# Fitting an antibody Fv to a carrier domain of Aspergillus fumigatus nonribosomal peptide synthetase 5

This site asks a binder to handle charge and grease side by side. Arginines and histidines lie among leucines, a valine and a methionine, on a surface made of helices and the loops between them. Covering the nonpolar side chains is favorable, but any charge or backbone group buried along the way loses its water and needs a new partner.

The target is a carrier domain of nonribosomal peptide synthetase 5 from Aspergillus fumigatus: ERGLGAVESVRRGLSHVLRLPESQILPASSFRHLGGHSLAAVMLVSVLRRMGFGISVAEVLLLDTVENIAAAVVELS

The starting binder is an antibody Fv: VH: QVQLQESGAEVMKPGASVKISCKATGYSISDYKIEWMKQRPGGGLEYIGEIDIKYDIIYYNEKFKGKATFTADTSSNTAYMQLSSLTSEDSAVYYCARLTWEDGYWGQGTTLTVSS VL: DIELTQSPATLSVTPGDSVSLSCRASQSISDRLHWYQQKSHEPPRLLIKYASTLMSGIPSRFSGSGSGTDFTLSINSVETEDFGMYFCGQLLQLPFTFGGGTKLEIK

This is the structural model for those sequences.
Amino acid sequence: ERGLGAVESVRRGLSHVLRLPESQILPASSFRHLGGHSLAAVMLVSVLRRMGFGISVAEVLLLDTVENIAAAVVELS
Amino acid sequence: QVQLQESGAEVMKPGASVKISCKATGYSISDYKIEWMKQRPGGGLEYIGEIDIKYDIIYYNEKFKGKATFTADTSSNTAYMQLSSLTSEDSAVYYCARLTWEDGYWGQGTTLTVSS
Amino acid sequence: DIELTQSPATLSVTPGDSVSLSCRASQSISDRLHWYQQKSHEPPRLLIKYASTLMSGIPSRFSGSGSGTDFTLSINSVETEDFGMYFCGQLLQLPFTFGGGTKLEIK
């Protein structure tokens, strides 16, 4: 799973958390409009961490779009 | 072929605990969430919660916190739900399921009867 | 929690009739509404996912429509094997919730 860009990792994480096909999750897609909420954000943060990316729940909720979330993640070593 | 096989029916006394198993075949439980549901006679389904072994996440519906506990054994490919401090309100059929965007598989159900 | 209200509670029909079952959500769930069939002493079987997508192996007489808060399951020309319970469920927001069901029975 490492070797994927941040955008792809966020899309894959959202697909898992929100139970949506990846094809419905585009870089401009809104976390909130896809059905995201605070509990889903907590789960996404956990999923992204296992993919090697750090981000806070607050950042997910504030940044909202896949591309903005992806731009804010920090690669974990 | 994906299948979920639950343990057999249980008859328990109030105050006891019971552990219901859900053995998966056709896939690894490490790859998907397992959901648990309760259905009383003539009633609708209630969502108890889910375990996500891949990402180490467990969710309990608030109504079932302290009642239900989820565990899993990846070596036997089996998920478990323990119900504690049983009362007659716990008498129901319990289902495990694998619910994805693509499909949904359900166990055959485990009937629990709590009798005084 | 998102409440799902099904109506009617019971539909009594003759084989060959066409019927519609209603499910209403207490808030918008977009298309994240799924329909299940449950026969006596069996687990639910997924009929329709995402409001309108018919599952493989389900007869084409079943169809679903709706988005937001109001959803409909339609059965065109009910067959004897269709009698049983029908539930809607939402898998958008935890805790997932289900409707109380509609019993489809022979008149």
């Amino acid at each position: 799973e490492r070797g994927l860009g941040a955008v792809e990792s966020v899309r894959r994480g959202l697909s898992h958390v929100l139970r949506l096909p990846e094809s419905q999750i585009l870089p401009a897609s809104s976390f909130r409009h896809l059905g995201g909420h605070s509990l889903a954000a907590v789960m996404l943060v956990s999923v992204l961490r296992r993919m090697g990316f750090g981000i806070s729940v607050a950042e997910v909720l504030l940044l909202d779009t896949v591309e903005n979330i992806a731009a804010a993640v920090v690669e974990l070593s | 072929q994906v299948q979920l096989q639950e343990s057999g029916a249980e008859v328990m006394k109030p105050g006891a605990s019971v552990k219901i198993s859900c053995k998966a075949t056709g896939y690894s439980i490490s790859d998907y969430k397992i959901e648990w549901m309760k259905q009383r006679p003539g009633g609708g389904l209630e969502y108890i919660g889910e375990i996500d072994i891949k990402y180490d996440i467990i969710y309990y519906n608030e109504k079932f916190k302290g009642k239900a506990t989820f565990t899993a054994d990846t070596s036997s490919n089996t998920a478990y739900m323990q119900l504690s401090s049983l009362t007659s309100e716990d008498s129901a059929v319990y289902y495990c399921a694998r619910l994805t965007w693509e499909d949904g598989y359900w166990g055959q159900g485990t009937t629990l009867t709590v009798s005084s | 929690d998102i409440e799902l209200t099904q109506s009617p509670a019971t539909l009594s029909v003759t084989p060959g009739d066409s019927v519609s079952l209603s499910c209403r959500a207490s808030q918008s769930i977009s298309d994240r509404l799924h329909w299940y069939q449950q026969k006596s002493h069996e687990p639910p079987r997924l009929l329709i996912k995402y409001a309108s997508t018919l599952m493989s192996g389900i007869p084409s007489r079943f169809s679903g429509s709706g988005s937001g808060t109001d959803f409909t399951l339609s059965i065109n020309s009910v067959e004897t094997e269709d009698f049983g319970m029908y539930f809607c469920g939402q898998l958008l927001q935890l805790p997932f919730t289900f409707g109380g069901g509609t019993k489809l029975e022979i008149k």

Every structure and verdict here comes from computation, and no affinity has been measured. Numbering runs sequentially along each chain and follows no antibody scheme. Binder residues are labeled heavy or light, and unlabeled residues belong to the target. Each round mutates the parent, meaning the best design so far.

In the starting model, the target's loop residue R19 forms salt bridges with heavy E35 and heavy E50. Heavy CDR-H2 reaches across the helical residues H16, M43, V47 and R50, while light CDR-L3 lies along G35, H37, L39 and M43.

## Round 1: heavy D52→I and light Q93→F

Heavy D52, in CDR-H2, hydrogen-bonds to H16, and light Q93, in CDR-L3, rests against H37. Applied together, these mutations are predicted to be highly detrimental to binding.

The variant has no reliable pose, so its contacts cannot be read. Isoleucine cannot replace the aspartate's hydrogen bond, which is a plausible cause, but the phenylalanine may also contribute.

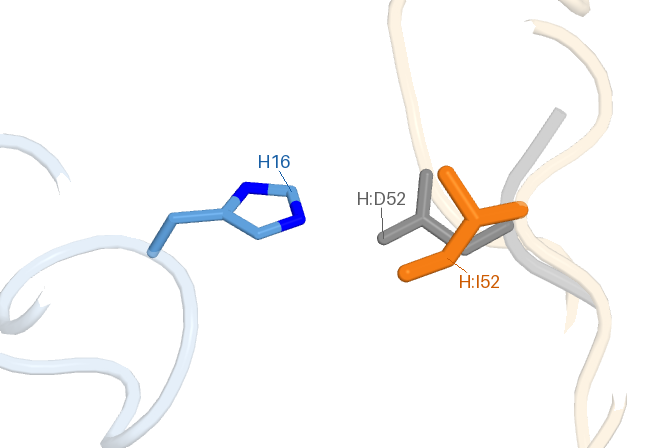
Heavy D52→I beside target H16, with the variant laid onto the parent's pose and the old side chain in gray, the new one in orange and the target in blue. Dashes in these pictures mark polar contacts in a single prediction; the discussion ignores those that don't recur across predictions.

## Round 2: light Y50→F

Light Y50, in CDR-L2, hydrogen-bonds to the backbone of R19. With phenylalanine in its place, predicted binding is much weaker than the parent's.

Again the model settles on no dependable pose. Only a hydroxyl has been removed, which suggests that this particular parent relies on it to hold the R19 loop.

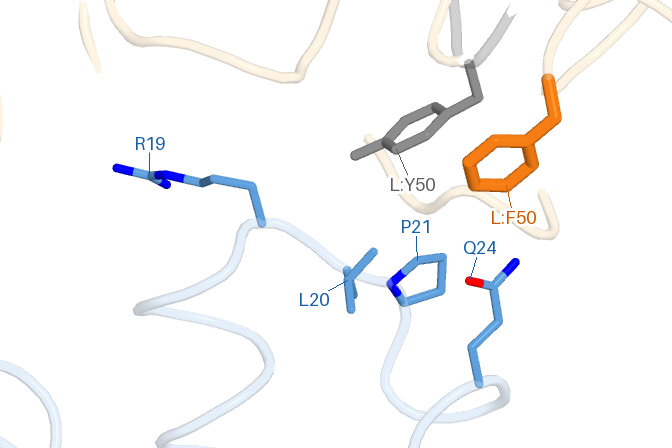
Light Y50→F with target R19, L20, P21 and Q24.

## Round 3: heavy T100→F

Heavy T100, in CDR-H3, has no consistent contact with the target. In silico, the phenylalanine variant's affinity declines relative to the parent.

The new ring does lie against R19, so an added contact is not necessarily a gain. It may crowd an arginine that is already well surrounded.

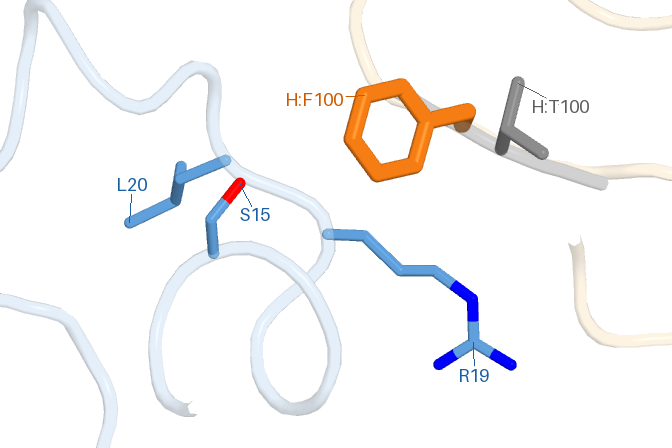
Heavy T100→F with target S15, R19 and L20.

## Round 4: heavy W101→Q and light Y50→F

Heavy W101, in CDR-H3, covers R19, L20 and P21, and light Y50 bonds to the R19 backbone. In the model, this pair of mutations seems to help binding, and the variant becomes the parent.

Heavy Q101 still touches R19 and L20, hydrogen-bonds to the L18 backbone and makes a backbone-to-backbone bond with R19. Light F50 sits against L20. Nearby, heavy K33 gains a bond to the V17 backbone, and heavy E102 touches P21 and bonds to Q24.

Since light Y50→F fares badly alone, heavy W101→Q evidently changes its context. The new backbone bonds may make up for the missing hydroxyl.

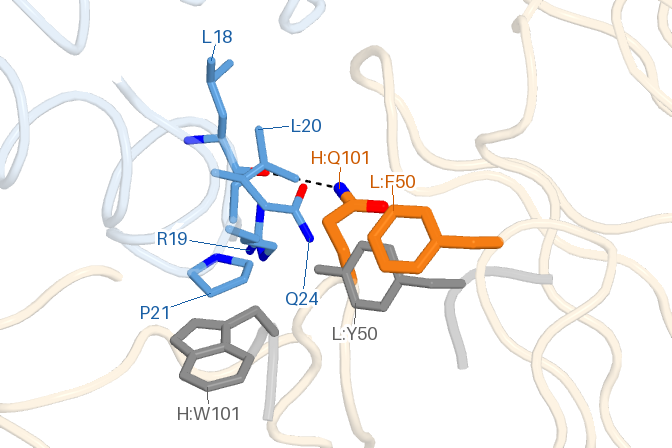
Heavy W101→Q and light Y50→F with target L18, R19, L20, P21 and Q24.

## Round 5: heavy D56→W and light L94→W

Heavy D56, in CDR-H2, forms a salt bridge with R50, while light L94, in CDR-L3, nestles against L39 and M43. Introduced into the parent, the two tryptophans produce a large loss in predicted binding.

No trustworthy pose emerges. Removing a charge pair and forcing a broad ring into a leucine's space could each be costly, and this round cannot separate them.

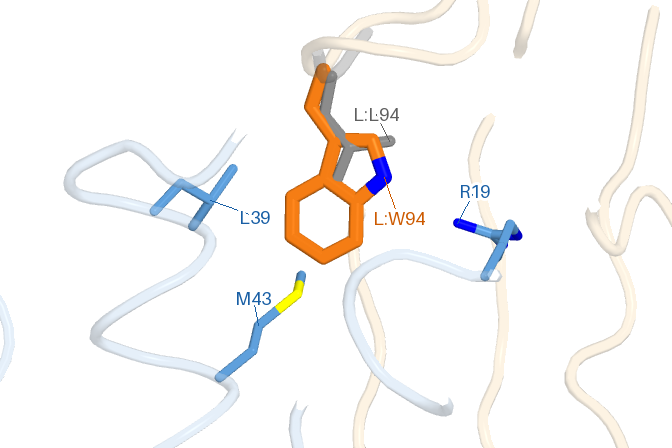
Light L94→W, laid onto the parent's pose, with target R19, L39 and M43.

## Round 6: heavy T100→Q

In this parent, heavy T100 only grazes R19. Glutamine here is predicted to be detrimental to binding.

Heavy Q100 bonds to the H16 backbone, heavy Y59 reaches M43, and light R32 bonds to the L18 backbone. Against that, heavy K33 loses V17, heavy Q101 loses its backbone bond to R19, and heavy E102 leaves P21. An aromatic and a polar replacement have both fallen short, suggesting that longer side chains here disturb their neighbors.

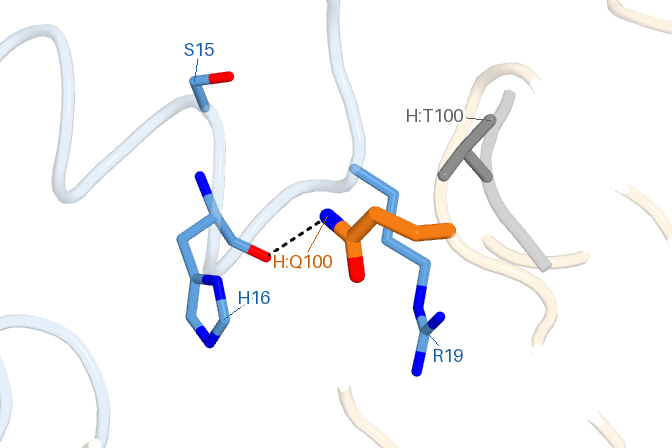
Heavy T100→Q with target S15, H16 and R19.

## Round 7: heavy K33→R and light L94→M

Heavy K33, in CDR-H1, lies against H16 and R19, close to the latter's like charge, and bonds to the V17 backbone. Light L94 contacts L39 and M43. With both mutations in place, computed binding is stronger than the parent's, and both carry forward.

Heavy R33 trades the V17 bond for hydrogen bonds to the side chain and backbone of H16, while staying next to R19. Light M94 keeps the leucine's partners. Heavy Y55 gains a bond to E1, and heavy I57 loses touch with M43.

Arginine's broad guanidinium can donate in several directions, which may outweigh the repulsion from R19, and flexible methionine may fit the nonpolar patch better. Neither can be credited alone.

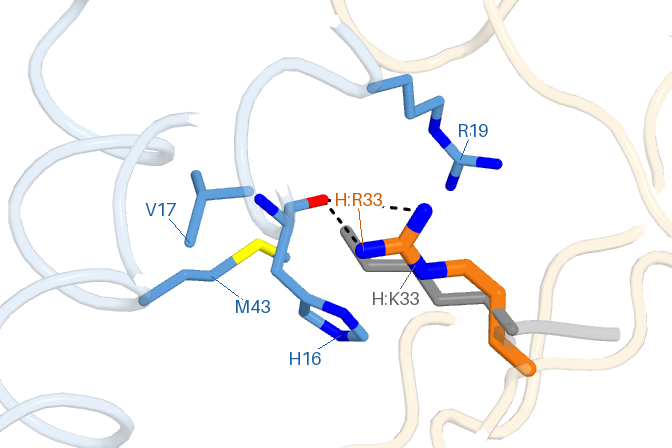
Heavy K33→R with target H16, V17, R19 and M43.

## Round 8: heavy Q101→W

Heavy Q101 bonds to the L18 and R19 backbone and touches R19 and L20. With the original tryptophan restored, modelled affinity improves over the parent, and this variant takes its place.

The indole once more spans R19, L20 and P21. Light R32 picks up a bond to the L18 backbone and heavy I57 meets M43 and S46, while heavy E102 leaves P21 and heavy D52 packs less against H16, keeping its hydrogen bond.

The ring probably buries more of the loop while light R32 takes over at L18. Notably, heavy W101 with light F50 is the combination that fares so poorly in round 2. The only sequence differences are heavy R33 and light M94, so one or both apparently make it viable.

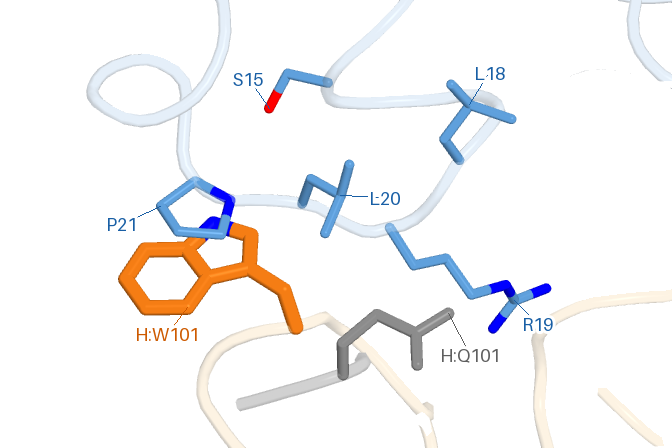
Heavy Q101→W with target S15, L18, R19, L20 and P21.

## Round 9: heavy R33→H and light F50→L

Heavy R33 hydrogen-bonds to H16 and lies against both H16 and R19. Light F50 rests on L20. In the model, these mutations together seem to hurt binding badly.

Heavy H33 touches the same residues and bonds to R19, but the bonds to H16 are gone. Light L50 leaves L20 and only brushes P21 and Q24. Both replacements may simply lack the reach, and either could drive the loss.

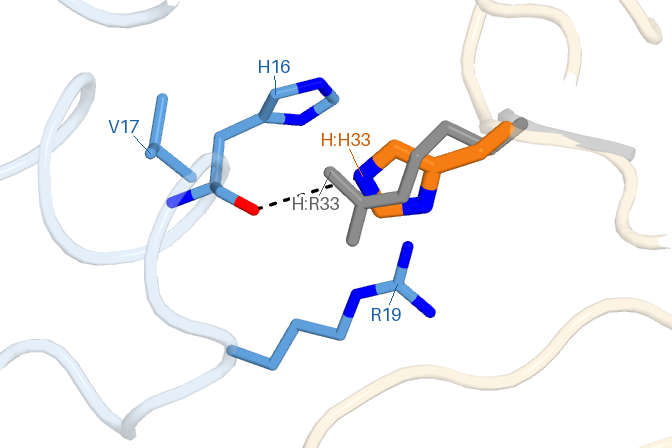
Heavy R33→H with target H16, V17 and R19.

## Round 10: heavy L99→V

Heavy L99, in CDR-H3, hydrogen-bonds to R19 through its own backbone. Introduced into the parent, valine produces a loss in predicted binding.

Heavy V99 has no lasting target contact, although light F50 gains one with P21. Valine offers the same backbone atoms, so the effect is probably indirect: its β-branched side chain may shift the main chain away from R19.

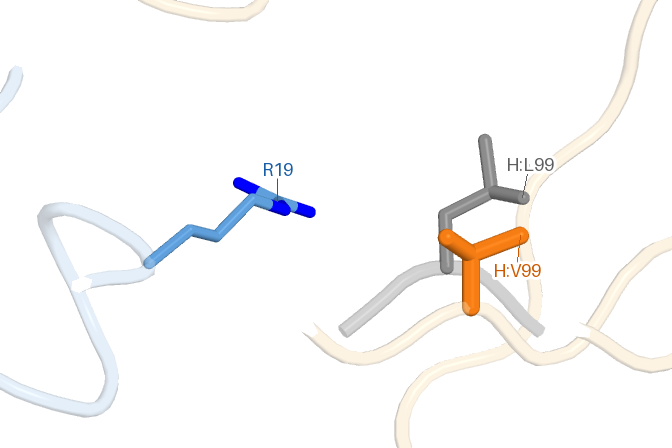
Heavy L99→V with target R19.

## Round 11: heavy E35→Q and heavy K54→R

Heavy E35, in CDR-H1, forms a salt bridge with R19, and heavy K54, in CDR-H2, has a backbone hydrogen bond with R50. This pair of mutations is predicted to be strongly detrimental to binding.

Heavy Q35 hardly meets R19. Heavy R54 keeps the R50 bond and adds a salt bridge to E1. The likelier culprit is the lost negative charge beside R19, which a charge pair at the target's terminus would not replace, though neither mutation is tested alone.

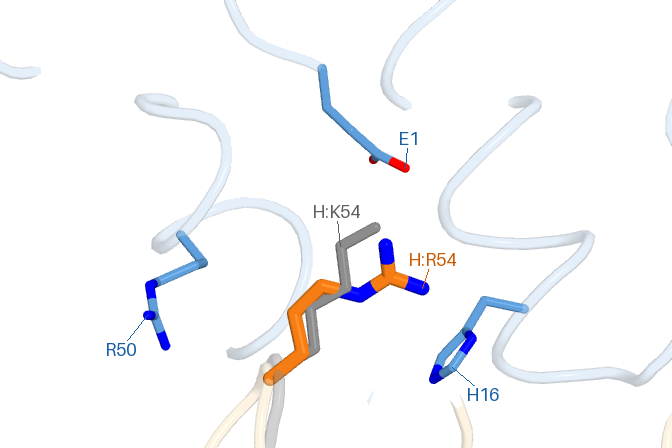
Heavy K54→R with target E1, H16 and R50.

## Round 12: heavy R33→P

Heavy R33 bonds to the side chain and backbone of H16 and flanks R19. With proline in its place, expected binding is far weaker than the parent's.

Heavy P33 keeps only a packing contact with H16. Proline donates no hydrogen bonds and may also strain the backbone. Whatever is gained by removing a positive charge near R19 evidently does not cover the cost.

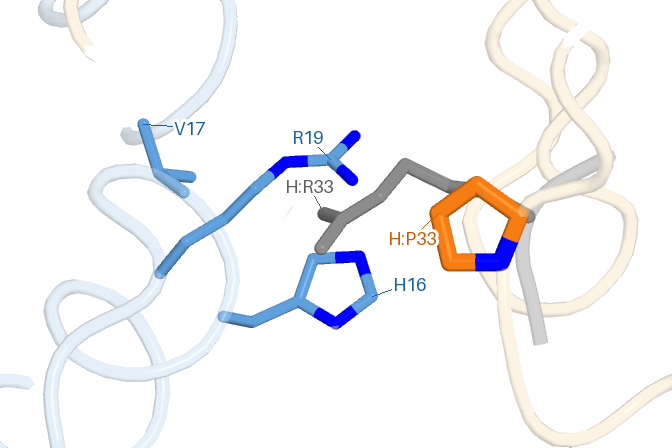
Heavy R33→P with target H16, V17 and R19.

## Round 13: heavy R33→P and heavy I53→V

Heavy R33 again starts out bonded to H16 and next to R19, while heavy I53, in CDR-H2, just skims R50. In silico, the double mutant's affinity falls steeply relative to the parent.

Heavy P33 merely touches H16, and heavy V53 makes no regular contact. Proline alone already gives a large drop, so little can be concluded about the valine except that it offers no rescue.

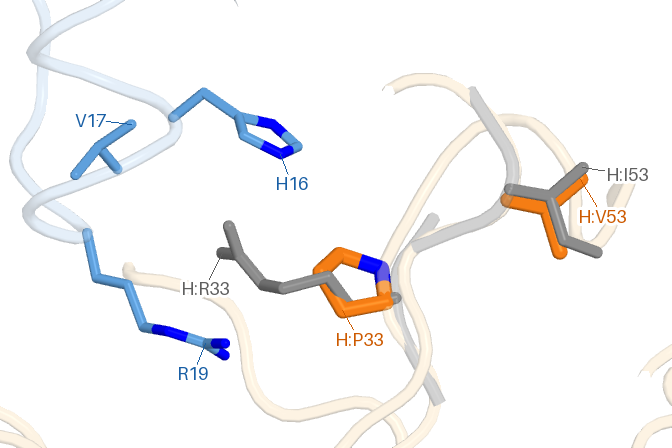
Heavy R33→P and heavy I53→V with target H16, V17 and R19.

## Round 14: heavy E35→I and light L92→W

Heavy E35 pairs with R19, and light L92, in CDR-L3, lies over G35. In the model, the combination seems to hurt binding severely.

Light W92 extends its contact to L34. Heavy I35, however, scarcely reaches R19, and heavy L99 loses its backbone bond to that arginine. As in round 11, a weakened hold on R19 is the likely reason, though the tryptophan cannot be cleared.

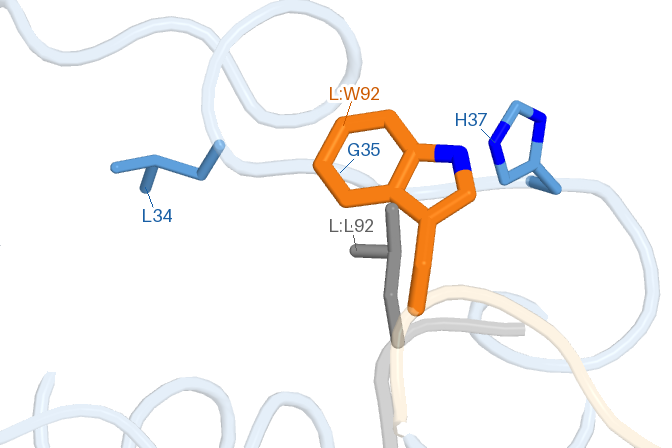
Light L92→W with target L34, G35 and H37.

## Round 15: heavy R33→K and heavy D52→S

Heavy R33 and heavy D52 both hydrogen-bond to H16, and the arginine also flanks R19. Introduced into the parent, these mutations produce a large loss in computed binding.

The pose is too uncertain to interpret. Lysine works in earlier parents, which casts suspicion on the serine. Yet the variant also restores heavy K33 alongside heavy W101 and light F50, as in round 2, so either mutation could be responsible.

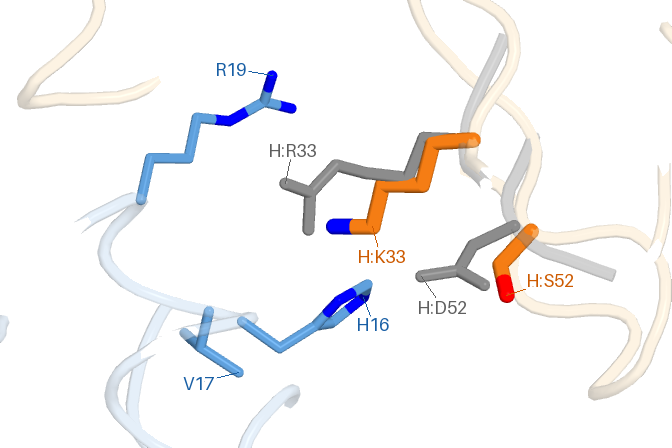
Heavy R33→K and heavy D52→S, laid onto the parent's pose, with target H16, V17 and R19.

## The resulting design

The best design overall is the round 8 variant: VH: QVQLQESGAEVMKPGASVKISCKATGYSISDYRIEWMKQRPGGGLEYIGEIDIKYDIIYYNEKFKGKATFTADTSSNTAYMQLSSLTSEDSAVYYCARLTWEDGYWGQGTTLTVSS VL: DIELTQSPATLSVTPGDSVSLSCRASQSISDRLHWYQQKSHEPPRLLIKFASTLMSGIPSRFSGSGSGTDFTLSINSVETEDFGMYFCGQLLQMPFTFGGGTKLEIK

It differs from the start by heavy K33→R, light Y50→F and light L94→M. Its predicted binding is far better than the starting design's, and its interface is modelled with confidence.

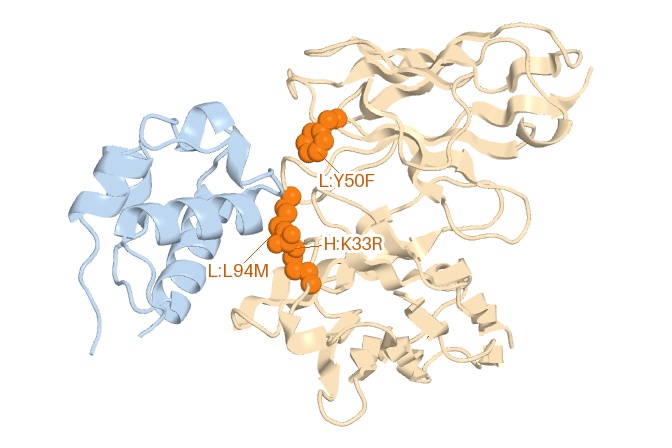
The whole final complex, with the target in pale blue, the binder in pale orange and the side chains that differ from the start as orange spheres.

## What this target wants from a binder

The predictions favor a well-surrounded R19, with acidic side chains at heavy 35 and heavy 50, a backbone bond from heavy L99, and aromatic cover from heavy W101 and light F96. At H16 they favor hydrogen-bonding partners, namely arginine at heavy 33 and aspartate at heavy 52.

The nonpolar surface appears best served by heavy W101 and light F50 over L20, and by light M94, heavy I57 and heavy Y59 on the L39 and M43 patch. The preference for light F50 depends on its context. Heavy Y55 and heavy D56 hold R50 through packing and charge, and light R32 bonds to exposed target backbone. These last roles, like those of several other unchanged residues, rest on the modelled contacts without an isolated test.

The predictions argue against enlarging heavy T100, swapping heavy L99 for valine, or putting proline at heavy 33. They also disfavor every variant that removes the acid at heavy 35, 52 or 56, although each carries a second mutation. Overall, they favor keeping the polar network around R19 and H16 intact over adding contacts at its expense.